Side-chain edits in a minibinder against a Rhodobium BrnT family toxin

The target was a BrnT family toxin from Rhodobium: MRFLESQEFPEFEWNERKSESNLEKHGFDFDDAISVFEQPHLVDPCDFPDEERLLAIGLLEGVEIAVIYTIRNQNCRVISARRARKNERRAYHQAIRWLEGEGQDRLGTGQKPDR

The starting design was a 94-residue minibinder: EDEAELARYFDRYERLYGENEDLGSLLLVFRAPRGEPDALREESREFRRFFIRELRKRGADIVRVTRSPPRFFEEDGVEEVEHSITIEFRWLPQ

Folding the sequences together gives this model.
Amino acid sequence: MRFLESQEFPEFEWNERKSESNLEKHGFDFDDAISVFEQPHLVDPCDFPDEERLLAIGLLEGVEIAVIYTIRNQNCRVISARRARKNERRAYHQAIRWLEGEGQDRLGTGQKPDR
Amino acid sequence: EDEAELARYFDRYERLYGENEDLGSLLLVFRAPRGEPDALREESREFRRFFIRELRKRGADIVRVTRSPPRFFEEDGVEEVEHSITIEFRWLPQ
Repeated sequence: MRFLESQEFPEFEWNERKSESNLEKHGFDFDDAISVFEQPHLVDPCDFPDEERLLAIGLLEGVEIAVIYTIRNQNCRVISARRARKNERRAYHQAIRWLEGEGQDRLGTGQKPDR
Repeated sequence: EDEAELARYFDRYERLYGENEDLGSLLLVFRAPRGEPDALREESREFRRFFIRELRKRGADIVRVTRSPPRFFEEDGVEEVEHSITIEFRWLPQ
């Protein structure tokens, strides 16, 4: 699991009907969800037999969410999004506390909790 | 954001891509001075939802939505941010 301060992609893409379903089910759509990549977030690879999928855990308007995505031709394709689970929220906040400690120690060497 | 103005746009668009093409693409571009990407994203989200609703009312199905990340550039000493979104759609058979 990696911690990134931000991630740039040339473009984001998604299926609009899935995005609309996400809005109905969880209160946010995929256009909302991709803002996690502009902020500190965790990334964890997901192993699927026929497809590389990634999981991003970050904040959307103060709420921890999980975004499932894949990379196609360098673009981010959002597959699904949901609220983060308890263990995912715990991992996110642990990483943020490490980042805040690193920020307070501006001259010190950063230390990652999950080295 | 005048609905009559947007209806005229869709009428013009339909005539340009009409009877022999079942695929279309609509590009929305939003610019503002740097500093408020959330506000610019909110504006683009409102327009995206509006145009998708109008396309569906006119017999289109949405194939794919593509959003560019914010791009930063300088113009006349002012740093600007640009967001863009592309709506790809297909006209449904009548």

The binder's strand 2 lay along a target strand, with V65 and R67 hydrogen-bonded through their backbones to the target's W14 and F12. Beside it, binder helix 2 presented R41, R45, R48, R49 and R56 to an acidic surface formed by the target's E16, E20, D29, D31, D32 and E38.

Every structure here was computed, and every verdict on binding came from a prediction rather than a measurement. Each mutant was compared with the template, meaning the best design so far. Edited positions always belong to the binder.

1. R to Q at position 48 gave a poorer predicted binder. This helix 2 arginine had formed salt bridges with the target's E16, D29 and D31. The mutant could not be placed reliably, but neutral glutamine was presumably a weak substitute among those carboxylates.

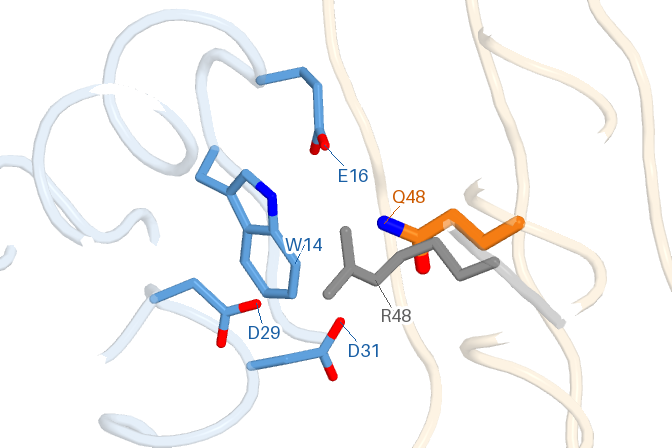
R to Q at position 48 near target W14, E16, D29 and D31, with the old side chain gray, the new one orange and target residues blue, as in all close-ups. Dashes in these pictures mark polar contacts in a single prediction; only those that persist from model to model count as bonds in the text.

2. R to S at position 49 left predicted binding about level, and the template stayed. The salt bridge from helix 2 to the target's D29 disappeared, and serine found no lasting partner. That bridge apparently added little, perhaps because R48 also reached D29.

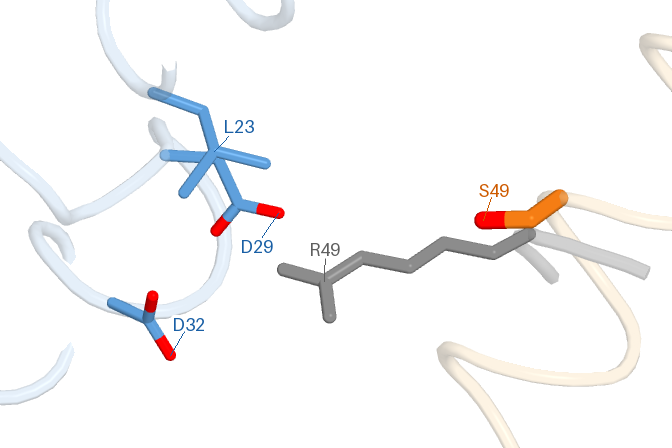
R to S at position 49, with target L23, D29 and D32.

3. R to H at position 41, D to N at 61 and S to D at 68 were together computed to be strongly unfavorable. Binder R41 had paired with target E38 and binder D61 with target R17, while loop residue S68 grazed target P10 and E11. No dependable pose emerged. The lost charge pairs or the new acid near E11 could each have contributed.

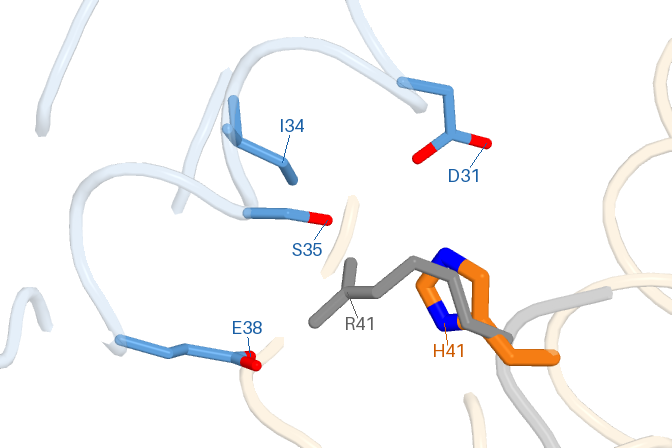
R to H at position 41, with target D31, I34, S35 and E38.

4. R to Y at position 41 was inferior by the score. Tyrosine could not reproduce the salt bridge to the target's E38. Its own placement was uncertain, but the result suggested that a long, positive side chain suited this part of helix 2.

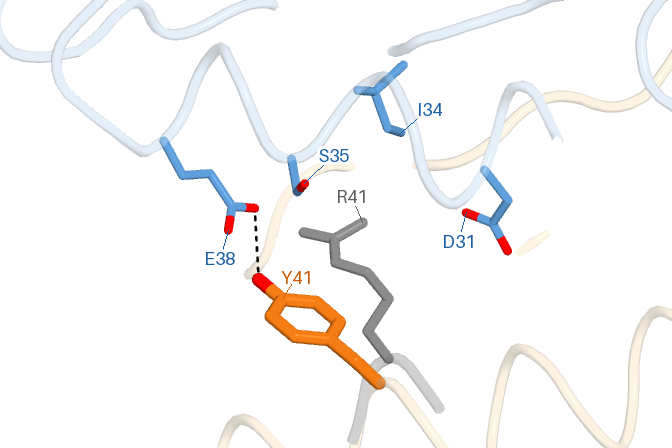
R to Y at position 41, with target D31, I34, S35 and E38.

5. R to Q at position 45 was predicted to boost binding, and this mutant became the template. The arginine on helix 2 had made a salt bridge with the target's D32. Glutamine hydrogen-bonded to D32 instead and also rested against D31, so a shorter, neutral side chain seemed to fit this acidic spot better.

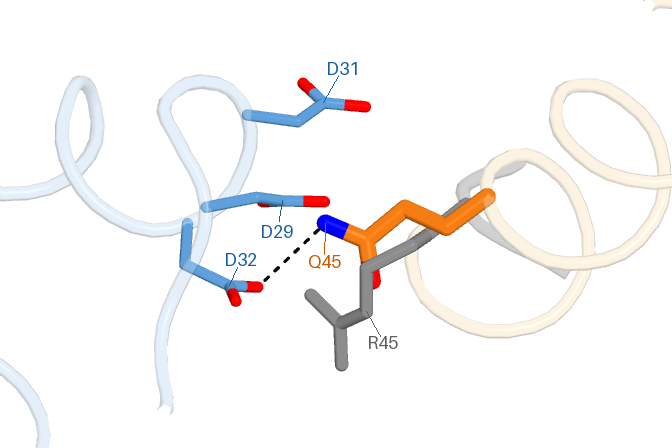
R to Q at position 45, with target D29, D31 and D32.

6. R to M at position 64, T to I at 66 and R to E at 67, all in strand 2, gave a much poorer predicted binder. M64 touched the target's E13 and now W14, while I66 stayed against E11. E67 kept the backbone bond to F12 but lost the I34 contact and put a negative charge beside D31, formerly a salt-bridge partner. Binder S68 and P69 gained contacts with target E11 and F12, while Q45 lost its bond to D32. Repulsion at 67 was a plausible cause, though it was not isolated.

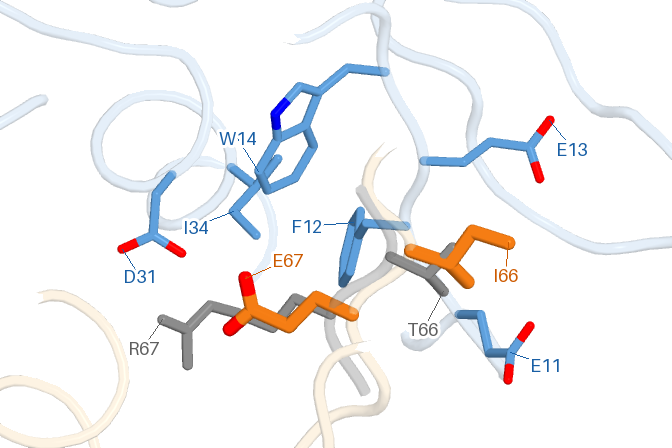
R to E at position 67 and T to I at 66, with target E11, F12, E13, W14, D31 and I34.

7. R to H at position 67 was predicted to diminish binding sharply. Arginine had lain across the target's W14 and I34 while pairing with D31. The mutant's pose was uncertain, but histidine, shorter and mostly uncharged, probably could not do both jobs.

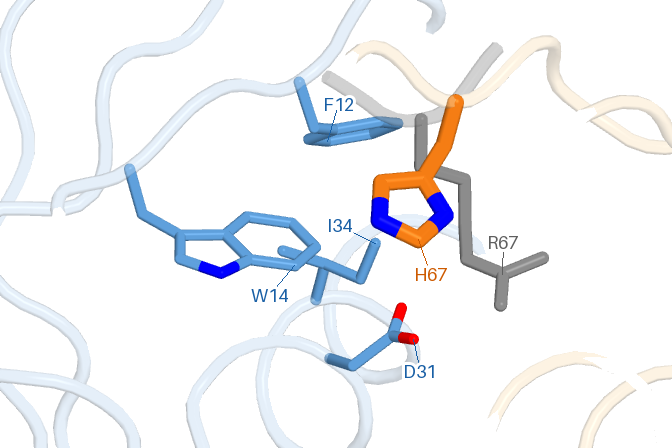
R to H at position 67, overlaid on the template's pose, with target F12, W14, D31 and I34.

8. R to K at position 41, I to Y at 52 and D to N at 61 were far inferior by the score. In this template, R41 engaged both the backbone and the carboxylate of target D31. Binder I52 leaned on target E16, and binder D61 paired with target R17. Lysine preserved the charge but not arginine's hydrogen-bonding geometry, and tyrosine added bulk. Without a trustworthy pose, the cause stayed open.

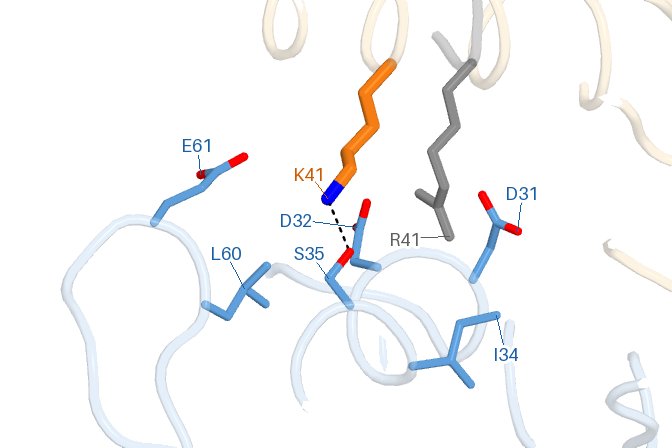
R to K at position 41, with target D31, D32, I34, S35, L60 and E61.

9. R to Y at position 48, R to V at 67 and P to M at 69 were computed to be highly unfavorable. The edits removed both arginines' salt bridges to the target's D31, along with the loop proline that sat against target P10. The model found no convincing arrangement, consistent with the earlier single edits at 48 and 67.

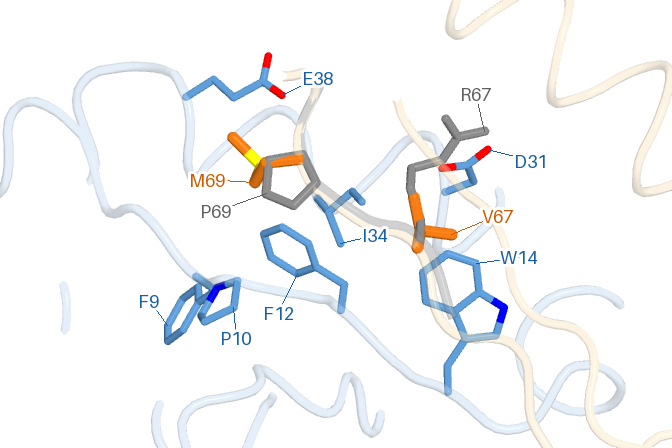
R to V at position 67 and P to M at 69, with target F9, P10, F12, W14, D31, I34 and E38.

10. R to Q at position 56 made a much poorer predicted binder. This helix 2 arginine had formed a salt bridge with the target's E20 despite lying near the target's positive R17. Glutamine only brushed E20, so the attraction had apparently outweighed the repulsion.

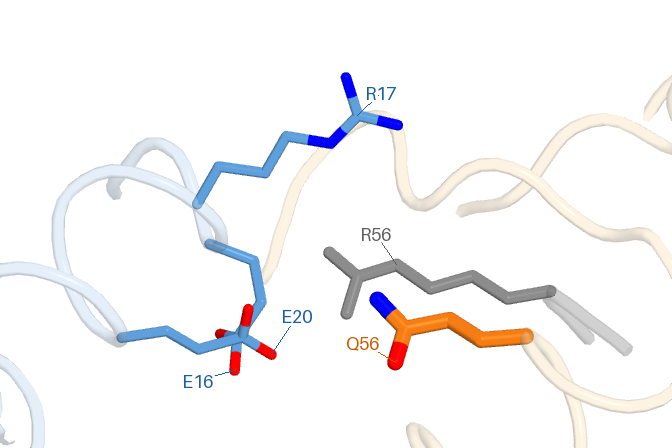
R to Q at position 56, with target E16, R17 and E20.

11. R to H at position 48, P to Y at 69 and P to R at 70 were predicted to diminish binding greatly. R48 had tied into the target's acidic cluster, while the loop prolines met target P10 and, faintly, E38. The complex could not be modelled reliably. Lost salt bridges and a looser loop were both possible reasons.

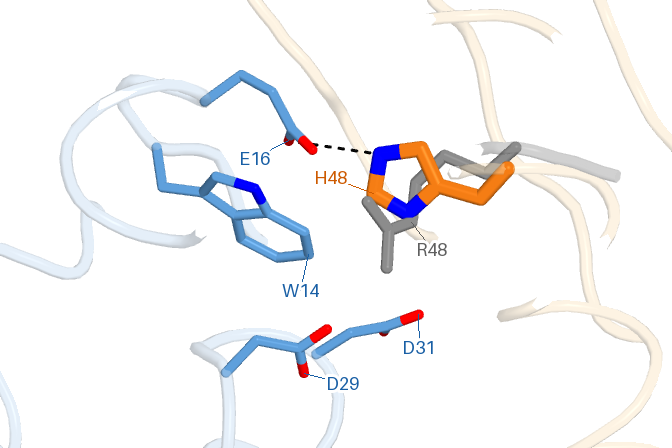
R to H at position 48, with target W14, E16, D29 and D31.

12. P to D at position 69 was far inferior by the score. Proline had nestled against the target's P10. Aspartate gained a backbone hydrogen bond to P10 but brought its charge close to the target's E8. Repulsion and the loss of the rigid, nonpolar ring probably cost more than that bond returned.

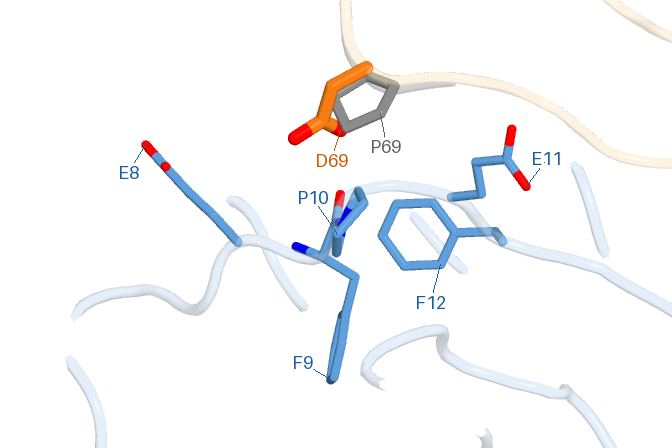
P to D at position 69, with target E8, F9, P10, E11 and F12.

13. R to Q at position 41, R to K at 49 and V to A at 65 were computed to be very unfavorable. R41 had held the target's D31, R49 only skimmed D29, and V65 fitted against W14 and E16. No reliable pose resulted. Since position 49 had tolerated serine, the lost charge at 41 and the smaller side chain at 65 were the likelier causes.

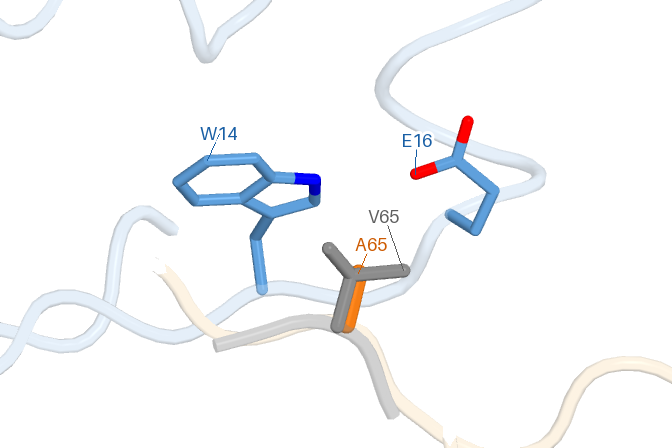
V to A at position 65, with target W14 and E16.

14. R to L at position 41, R to Y at 67 and S to P at 68 produced a far poorer predicted binder. Both arginines had paired with the target's D31, which neither leucine nor tyrosine could do. Proline may also have strained the loop near target P10 and E11, though the pose was too uncertain to tell.

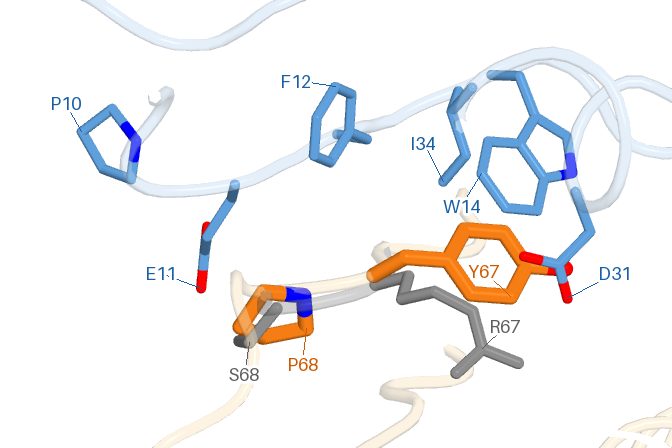
R to Y at position 67 and S to P at 68, overlaid on the template's pose, with target P10, E11, F12, W14, D31 and I34.

15. P to R at position 37, T to S at 66 and E to R at 79 were superior by the score, and all three entered the template. On helix 2, R37 made a salt bridge to the target's E38 where proline had made no lasting contact. S66 touched target E11, F12 and E13 only lightly, whereas threonine had rested on E11, and binder R64 gained a salt bridge to E13. Position 79, in strand 4, stayed off the interface. The new charge pairs may have helped, but no edit was tested alone.

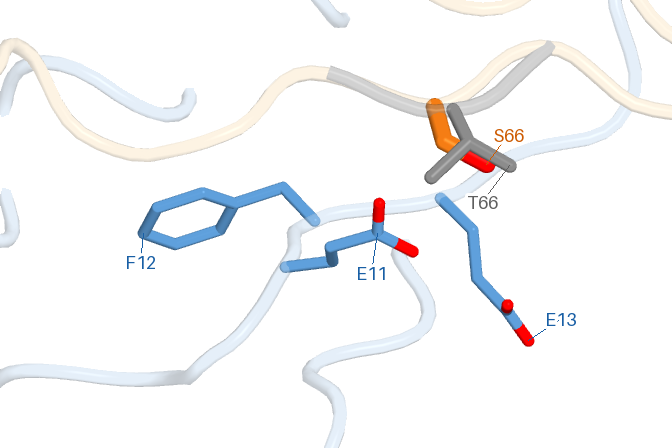
T to S at position 66, with target E11, F12 and E13.

16. R to N at position 48, R to L at 67 and F to W at 73 were predicted to diminish binding severely. Position 73, in strand 3, had made no stable target contact. The mutant could not be positioned with confidence, probably because neither new residue at 48 or 67 could replace the salt bridges around the target's D31.

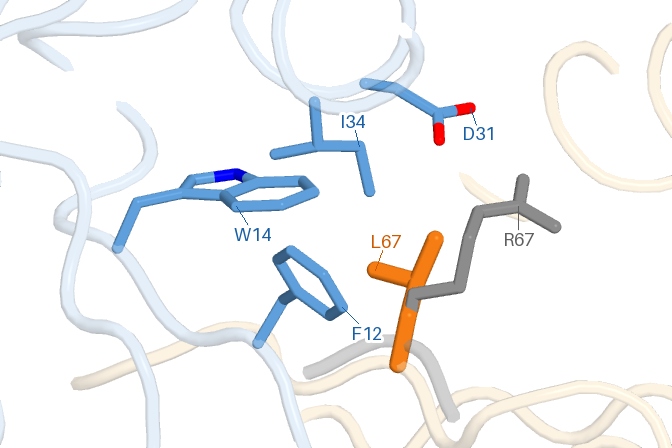
R to L at position 67, with target F12, W14, D31 and I34.

17. L to R at position 23, I to V at 52 and E to R at 74 gave a better predicted binder, which became the template. Valine kept isoleucine's contact with the target's E16, while positions 23 and 74, in strands 1 and 3, made no lasting target contact before or after. The contacts did not explain the gain, although extra positive charge may have suited the acidic target.

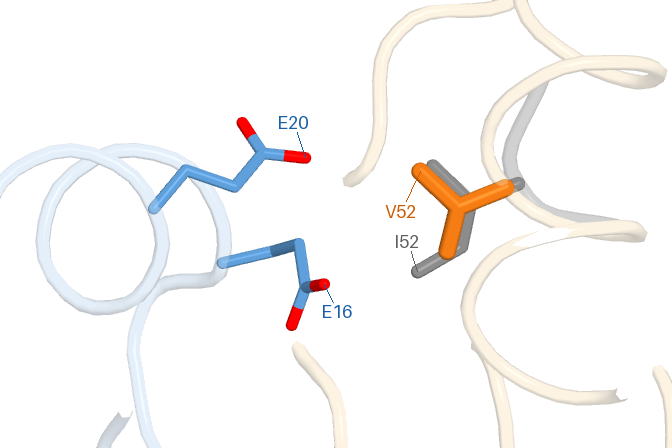
I to V at position 52, with target E16 and E20.

That last mutant was the best overall, far superior to the start by the score and with a confidently predicted interface. It carried R23, R37, Q45, V52, S66, R74 and R79: EDEAELARYFDRYERLYGENEDRGSLLLVFRAPRGERDALREESQEFRRFFVRELRKRGADIVRVSRSPPRFFREDGVREVEHSITIEFRWLPQ

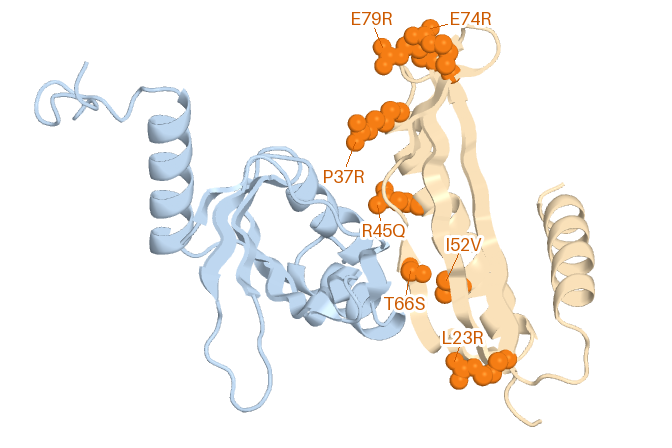
The whole final complex, with the target pale blue, the binder pale orange and side chains that differ from the start as orange spheres.

The predictions favored a binder that paired its strand 2 with the target's F12 and W14 and reached the surrounding acids with long, positive side chains. Single edits supported arginine at binder positions 41 (target D31 in the final design), 48 (E16, D29 and D31), 56 (E20) and 67 (D31, plus packing against W14 and I34). They also favored proline over aspartate at 69, beside target P10. Not every acid called for an arginine, since glutamine did better at 45 and serine was tolerated at 49.

Arginine at 37, serine at 66 and valine at 52 and 65 belonged to the best design, but were only examined in combinations. The predictions argued against neutral or aromatic replacements for the key arginines, and against placing acidic side chains near the target's D31 or E8.